The surface our binder covers runs from the target's N-terminal segment, across a short turn between strands and the face of a neighbouring helix, to a C-terminal tail rich in acidic and hydrophobic residues. The target is a Roadblock/LC7 domain-containing protein from an Acidobacteriota bacterium.

Here is its sequence: MPDFNMVIYEEDLIQLEKSLGGLQEEANARFVFLIDRSGQQLGCVGDTEALDTTSLSALTAGNVAATEGLAQLIGETNFASLFHEGKRDNLHITLINRDAILLVAFDERSSLGLVRLRVAQATETIGSTLAEISRRQKERRAGDNGGASPLPEITDEDIDSLFSD

We start from an 87-residue helical minibinder: QREIYLFSEEQQDKMSKIYRDFLAAVSKSEKKFEKVLEKFYKFLKEVGSAELSAAATINFVAFVKAVGAPKELLDLFRDSLKEFRRQ

Here is the predicted structure of the unmutated complex.
Amino acid sequence: MPDFNMVIYEEDLIQLEKSLGGLQEEANARFVFLIDRSGQQLGCVGDTEALDTTSLSALTAGNVAATEGLAQLIGETNFASLFHEGKRDNLHITLINRDAILLVAFDERSSLGLVRLRVAQATETIGSTLAEISRRQKERRAGDNGGASPLPEITDEDIDSLFSD
Amino acid sequence: QREIYLFSEEQQDKMSKIYRDFLAAVSKSEKKFEKVLEKFYKFLKEVGSAELSAAATINFVAFVKAVGAPKELLDLFRDSLKEFRRQ
């Protein structure tokens, strides 16, 4: 029997987005993403109009997955964060409660030190929000049930679209 | 109103492992990639939600494309996904 799945509703999405916006402002970040470990975007704020956010979210989840494999090879439980230093932009990536990934992009208007400080503060808030959502959904999920068919209305044309450029 | 279906921790662990297995397989052979796809389709069957199955499919296809998988593997994935849907 499959596990019932939780749903993040509009009021919780608004709360998460508010937390991301606060982080973006306080860290002087270009943009911030909240992504689950399957690559699904949970929220984003900031300068994202020119981004392929689907690819960014999927690659970030893959990055974390690869890093978990690296941790296993050297006998580490996990890594608290990842930092990618670029020529102009930097990425700080943190795992929250094994549920979500927080990605912060910043440039020379900020610093790794400031970003680390604000991320630590935001992680507490976001982690608490996600935990509360999980708690409420465990109380409710007895009545919810997904369909039997994994991909019931998707056509061959829909599938071709996923693979097109 | 907006809704996001949340994967359970166990489902996220499985997807994370599928991503890792793909990265290990992508430069090897079509047979190794096909084994990763088998794990992915098993995961879709276990998910129990059309919404989550669609999300996982969108995300995994996006990942395979974004890491620069060869056209041969992308074509194989596309064709096998069509076959899986028909079942």

Every structure and outcome we discuss is a computed prediction rather than a measurement, and real binding may differ. Each design adds substitutions to the best so far, the current lead, and is compared with it.

## Design 1: Positions 6, 8 and 59

We begin with Leu6Arg/Ser8Tyr/Asn59Leu, and the modelled interface deteriorates. The binder's Leu6 lies against target Met6 and Ile8, with backbone hydrogen bonds to that segment. Arginine gives all this up for a salt bridge to target Asp36. Binder Tyr8 meets target Asn5, while position 59 loses its hydrogen bond to the backbone of target Ser38. The lost backbone pairing may be the cost, but we cannot separate the three substitutions.

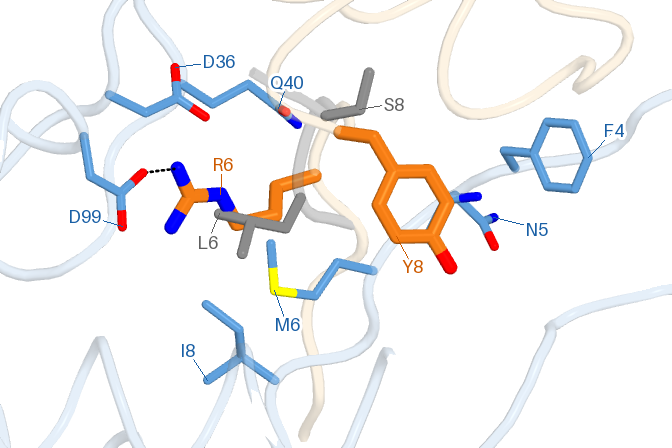
Leu6Arg/Ser8Tyr near target Asn5, Met6, Ile8 and Asp36, with old side chains gray, new ones orange and target residues blue. Throughout, dashed lines are the polar contacts of just the one model drawn; the text counts only contacts that most of the models share.

## Design 2: Positions 55 and 66

With Ala55Thr/Ala66Lys, the modelled interface improves. Both sit in the binder's third helix. Threonine rests on target Gln40, which alanine only grazes. Lysine keeps the contact with target Leu59, adds Ser55 and forms a salt bridge with Asp52. The longer side chains seem to span gaps that alanine leaves open, though either could be responsible. We carry both forward.

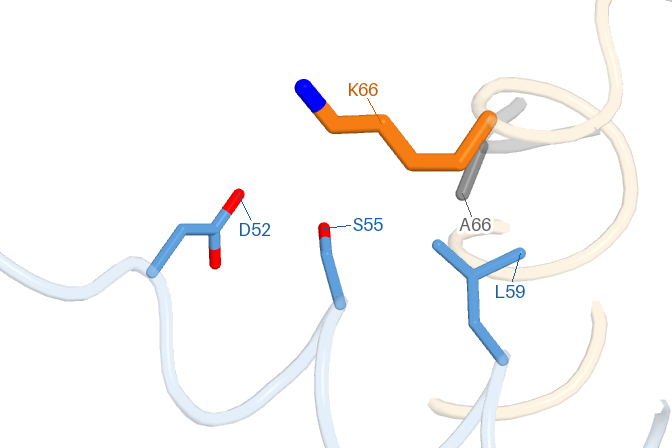
Ala66Lys beside target Asp52, Ser55 and Leu59.

## Design 3: Positions 1, 19 and 62

Next comes Gln1Ser/Tyr19Glu/Ala62Val, and the modelled interface deteriorates sharply. The binder can no longer be placed reliably, so we have only the old contacts to read. Its Gln1 and Ala62 hardly meet the target, whereas Tyr19, in the first helix, covers target Ser38 and Gly62. Burying a charge there could be costly, although that remains an inference.

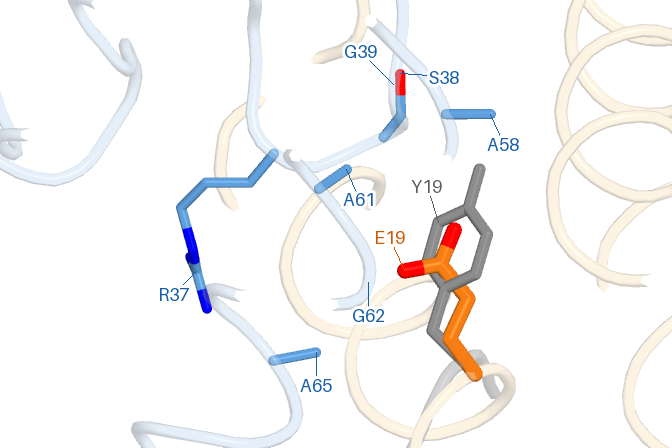
Tyr19Glu laid onto the earlier design's pose, near target Ser38, Ala61 and Gly62.

## Design 4: Position 16

Ser16Phe, on its own, makes the modelled interface deteriorate. In the binder's first helix, serine hydrogen bonds to target Glu68. Phenylalanine trades that bond for contact with target Arg37, Val64, Ala65 and Glu68, and the binder's N-terminal loop loses some packing. Touching more residues need not help: a small polar group probably suits these charged neighbours better.

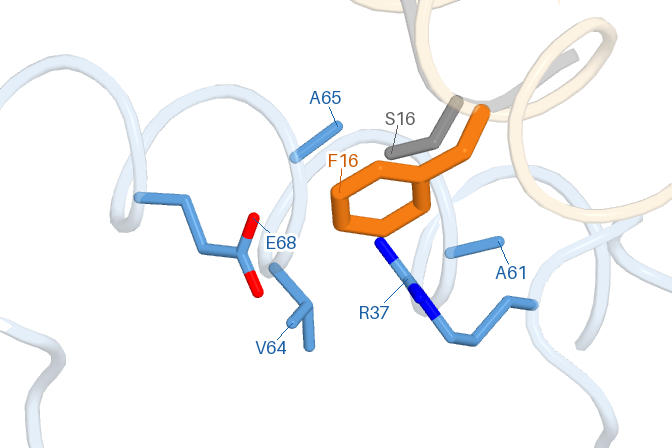
Ser16Phe among target Arg37, Val64, Ala65 and Glu68.

## Design 5: Position 19

Tyr19Leu leaves the modelled interface essentially unchanged. Leucine loses tyrosine's hydrogen bond to the backbone of target Ser38, but sits against Ala61 and Gly62 on the target helix. That suggests the bond is dispensable as long as something nonpolar covers these small residues. The current lead keeps its tyrosine.

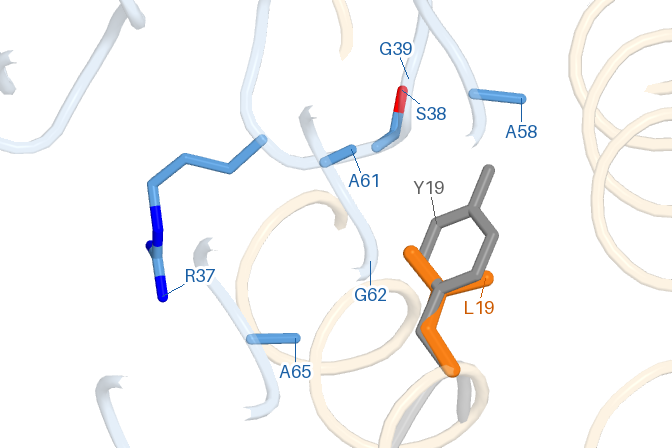
Tyr19Leu facing target Ser38, Ala61 and Gly62.

## Design 6: Position 62

After Ala62Pro, the modelled interface holds steady. Alanine only skims target Thr54, Ser55 and Ala58, while proline settles against Thr54. You might expect a penalty, since proline lacks the backbone hydrogen that a helix normally uses for bonding. This spot in the third helix appears to tolerate it, but we do not keep it.

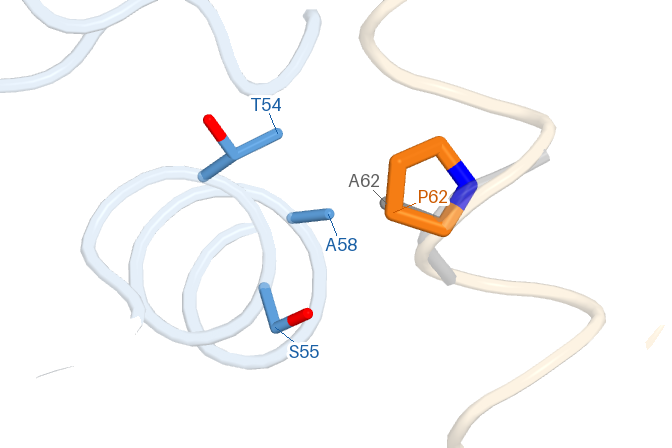
Ala62Pro next to target Thr54, Ser55 and Ala58.

## Design 7: Positions 6 and 7

Now take Leu6Tyr/Phe7Asn: the modelled interface deteriorates. In the binder's N-terminal loop, tyrosine retains the backbone pairing with target Met6 and reaches Asp36, Gln40 and Leu42, but loses the hydrogen bond to Asn5. Asparagine replaces phenylalanine's packing against target Ser38 with hydrogen bonds to Asp36 and Ser38. Those bonds compete with water and may not repay the missing ring, though the tyrosine could also be to blame.

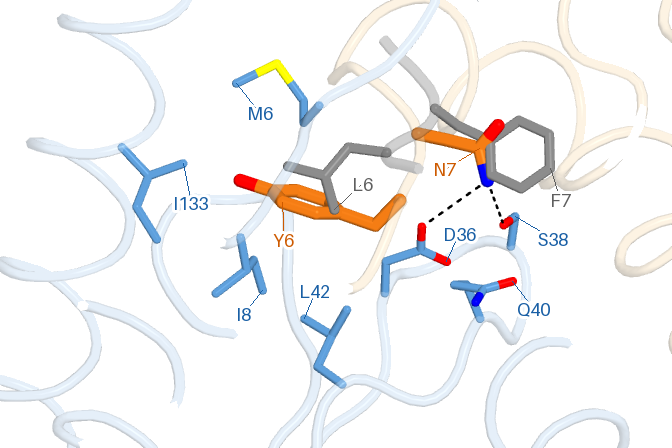
Leu6Tyr/Phe7Asn with target Met6, Ile8, Asp36 and Ser38.

## Design 8: Positions 19 and 65

Tyr19Phe/Lys65Arg makes little difference to the modelled interface. Phenylalanine covers target Ser38, Ala61, Gly62 and Ala65, again suggesting that the hydroxyl is optional. Arginine, in the third helix, does much what lysine does, bonding to the backbone of target Leu162 and Ser164 and leaning on Phe163. Neither substitution goes forward.

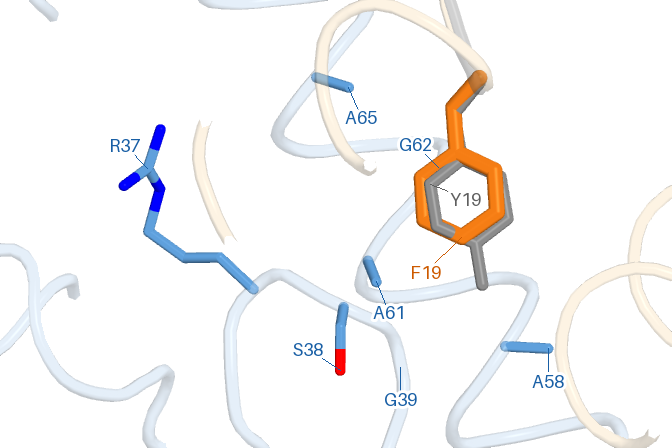
Tyr19Phe opposite target Ser38, Ala61, Gly62 and Ala65.

## Design 9: Position 54

With Ala54Trp, the modelled interface stays about level. From the binder's third helix, alanine scarcely reaches target Pro152, while tryptophan contacts Leu151, Ile154, Asp158 and Leu162 in the target's tail. A large ring looks well suited to that mostly hydrophobic patch, and the contacts do not explain why it brings no gain. Alanine stays.

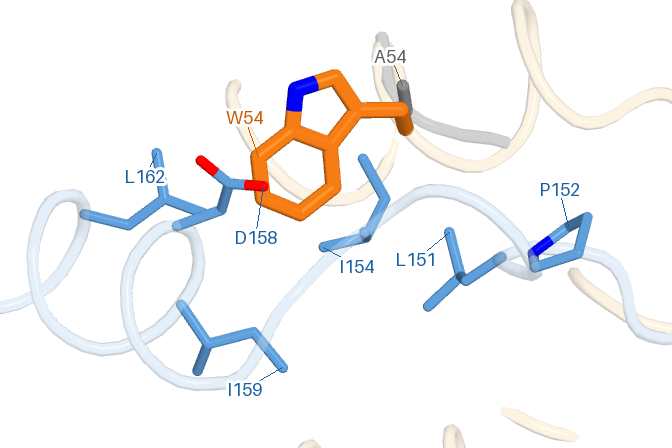
Ala54Trp alongside target Leu151, Ile154, Asp158 and Leu162.

## Design 10: Positions 2, 65 and 82

Arg2Val/Lys65Gln/Lys82Glu neither improves nor weakens the modelled interface appreciably. Valine gives up arginine's backbone bonds to target Glu10 and salt bridges to Glu10 and Glu17, touching Val7 and Tyr9 instead. Glutamine still bonds to the backbone of the target's tail. Glutamate loses the salt bridge to target Asp160 and puts a negative charge near it and Asp156. These charge pairs may matter little, or the effects may offset one another. The current lead stands.

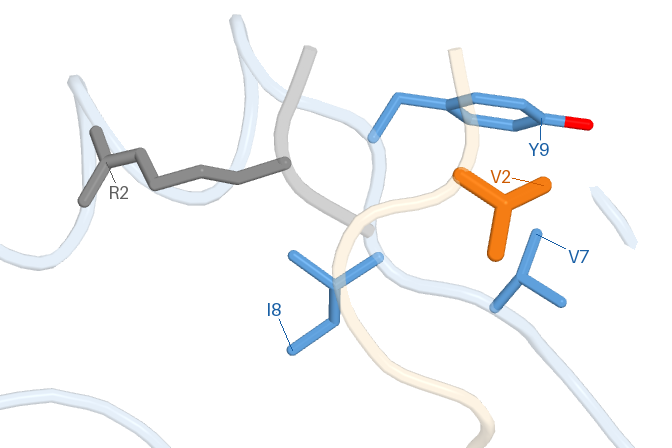
Arg2Val near target Val7, Ile8 and Tyr9, with the old binder laid onto the new pose.

## Design 11: Positions 2, 81 and 85

Under Arg2His/Leu81Trp/Arg85Tyr, the modelled interface deteriorates. Histidine keeps only the backbone pairing with target Glu10. In the fourth helix, tryptophan adds target Ile154 to the contact with Ile159, while tyrosine loses arginine's salt bridge to target Asp156 and its bond to the Ile154 backbone. We have just seen a design tolerate losing binder Arg2, so two bulky rings beside the tail are plausible suspects, though neither is tested alone.

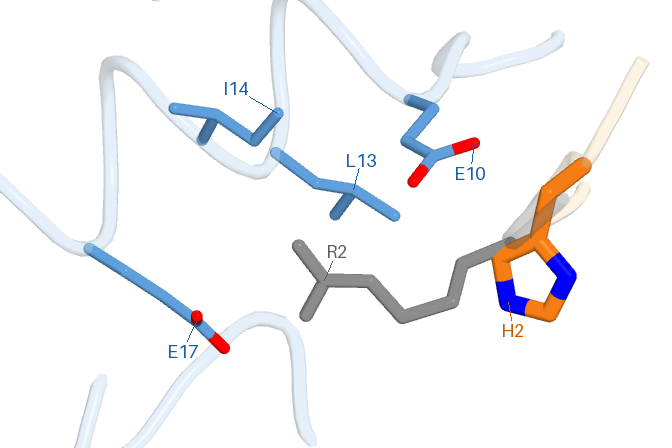
Arg2His beside target Glu10, Leu13, Ile14 and Glu17.

## Design 12: Position 7

The single substitution Phe7Glu makes the modelled interface deteriorate severely, leaving no trustworthy arrangement of the complex. In the current lead, the binder's Phe7 rests on target Ser38, close to Asp36. Glutamate probably both removes nonpolar cover and brings a negative charge toward an acidic residue. Whatever the mechanism, here we can assign the effect to one position.

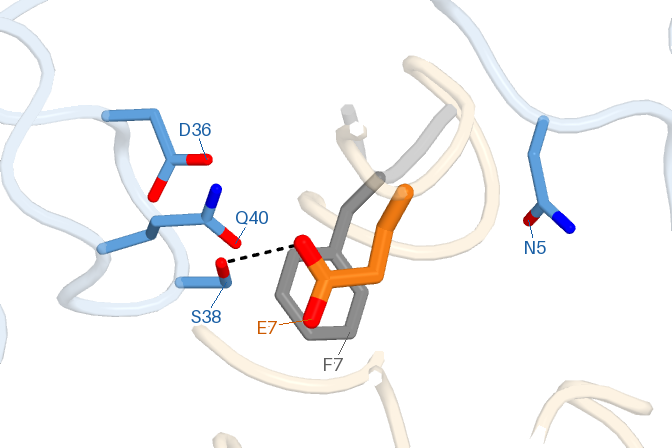
Phe7Glu with target Asn5, Asp36, Ser38 and Gln40.

## Design 13: Positions 52, 63 and 78

For Leu52Met/Phe63Met/Arg78Lys, we see the modelled interface deteriorate. Binder positions 52 and 78 keep their respective partners, target Asn5 and Phe163. The clearest local change is at binder position 63, where phenylalanine spans target Ala58, Leu59 and Gly62 and methionine reaches only Ala58. A flat ring may cover this helix face better, although the binder's N-terminal loop also loses contacts.

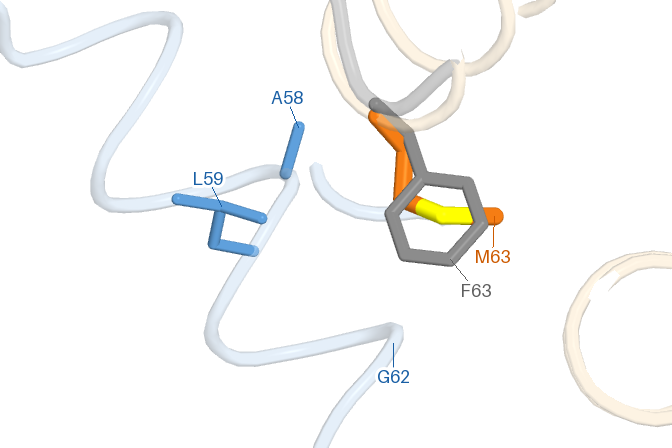
Phe63Met facing target Ala58, Leu59 and Gly62.

## Design 14: Positions 7, 12 and 77

Phe7Tyr/Gln12Arg/Phe77Ile brings a large deterioration in the modelled interface. Tyrosine still meets target Ser38, and isoleucine still meets target Phe163. Arginine gains a salt bridge to target Asp99 but loses glutamine's packing and hydrogen bond with Arg37. Nearby, binder Glu9 loses its salt bridge to target Arg98. A long cation may disturb this arginine-lined site, but the contacts do not clearly account for so large a drop.

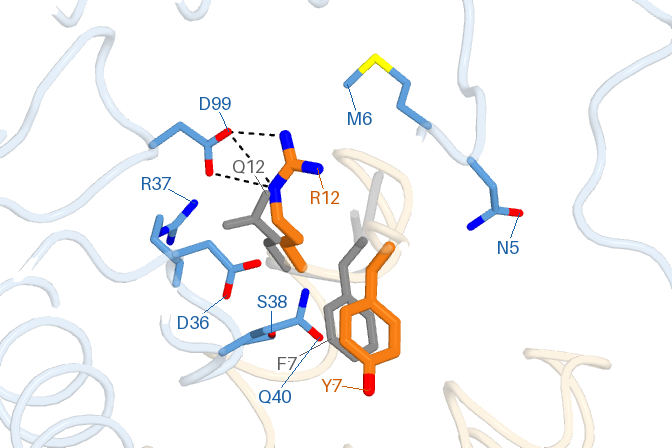
Phe7Tyr/Gln12Arg near target Asp36, Arg37, Ser38 and Asp99.

## Design 15: Position 8

Ser8Thr improves the modelled interface. Just ahead of the binder's first helix, serine makes only glancing contact with target Asp3 and Asn5. Threonine nestles against both and against Phe4 between them. Its extra methyl group probably fills a small space while preserving the hydroxyl. This substitution joins the current lead.

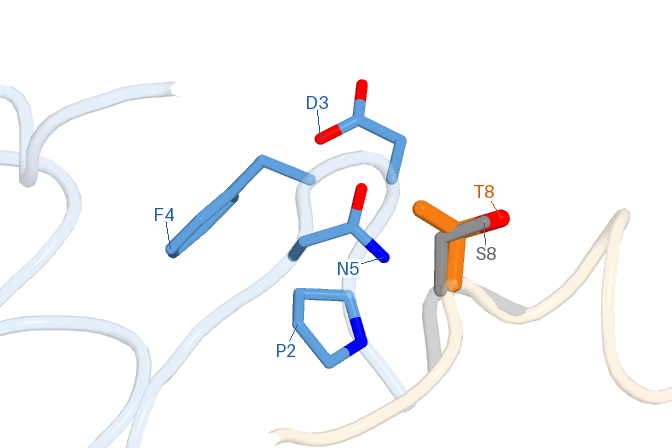
Ser8Thr alongside target Asp3, Phe4 and Asn5.

## Design 16: Position 3

With Glu3Gly, the modelled interface deteriorates. Glutamate lies along target Val7 and Tyr9, which glycine can hardly reach, and neighbouring binder Arg2 loses contacts with target Glu10. Removing the side chain likely costs packing and makes the binder's loop more flexible where it pairs with the target's backbone.

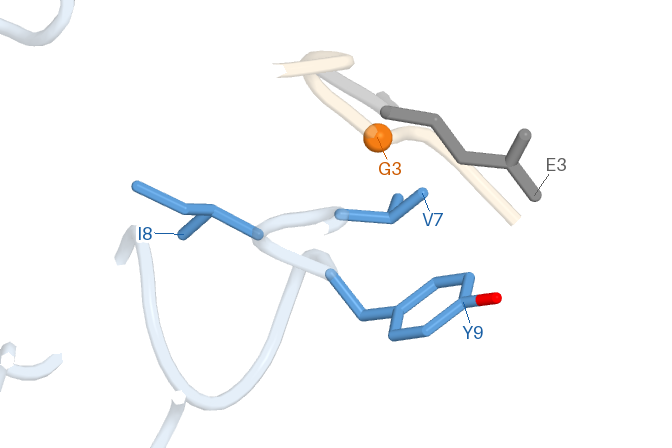
Glu3Gly next to target Val7, Ile8 and Tyr9.

## Design 17: Positions 3, 9 and 12

Now take Glu3Ile/Glu9Ser/Gln12Leu: the modelled interface improves. Isoleucine keeps the contact with target Tyr9. Serine gives up a salt bridge to target Arg98, but removes a negative charge beside Asp99 and hydrogen bonds to both, as well as to the backbone of target Met1 and Pro2. Leucine loses glutamine's bond to the target Arg37 backbone and tucks among Met1, Asp36, Arg37, Ser38 and Asp99. Less repulsion and closer packing may both contribute, and we carry all three forward without crediting any one.

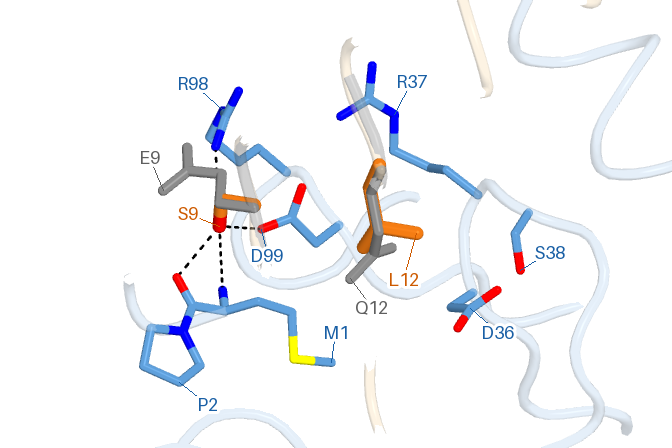
Glu9Ser/Gln12Leu among target Met1, Pro2, Arg37, Arg98 and Asp99.

## Design 18: Positions 2, 54 and 85

Arg2Gln/Ala54Gly/Arg85Leu leaves the modelled interface much as it is. Glutamine loses the salt bridges to target Glu10 and Glu17 but preserves the backbone pairing. Glycine, like alanine, has little contact with the tail. Leucine drops the salt bridge to target Asp156 and lies against Ile154 and Ile159. Again, these charge pairs seem replaceable, and the current lead is retained.

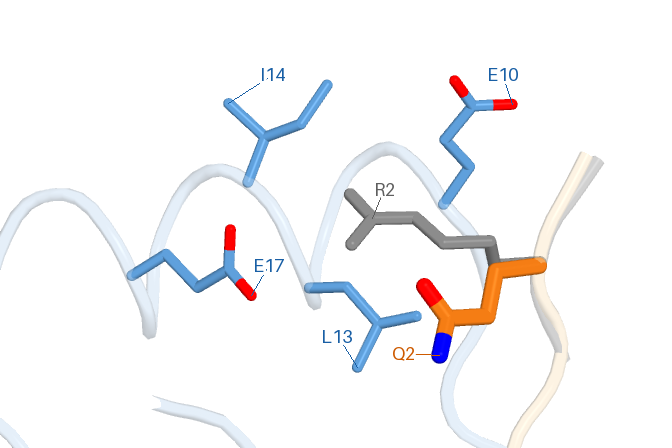
Arg2Gln near target Glu10, Leu13 and Glu17.

## What this target wants

Our best overall is design 17, which carries Glu3Ile/Ser8Thr/Glu9Ser/Gln12Leu/Ala55Thr/Ala66Lys. Its modelled interface is greatly improved over the start and is predicted with confidence.

Here is its sequence: QRIIYLFTSEQLDKMSKIYRDFLAAVSKSEKKFEKVLEKFYKFLKEVGSAELSATATINFVAFVKKVGAPKELLDLFRDSLKEFRRQ

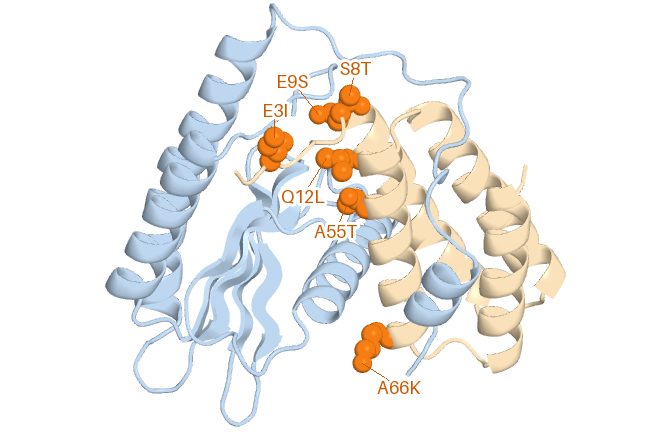
The whole final complex, with the target pale blue, the binder pale orange and side chains that differ from the start as orange spheres.

The predictions favor a binder loop that pairs with the backbone of the target's N-terminal segment, with a side chain to pack at position 3, leucine at 6, phenylalanine at 7 and threonine at 8. In the binder's first helix, they favor serine at 9 together with leucine at 12, a small polar residue at 16, and an aromatic residue or leucine at 19. In its third helix, they favor keeping Phe63 and combining Thr55 with Lys66, which reaches target Asp52.

The fourth helix covers the target's tail, where extra bulk brings no predicted gain, and the salt bridges from binder positions 2, 82 and 85 appear negotiable. Above all, the predictions argue against glutamate at binder position 7, and also against glycine at 3 and phenylalanine at 16. Glutamate at 19 and arginine at 6 or 12 deserve caution too, though we see them only alongside other substitutions.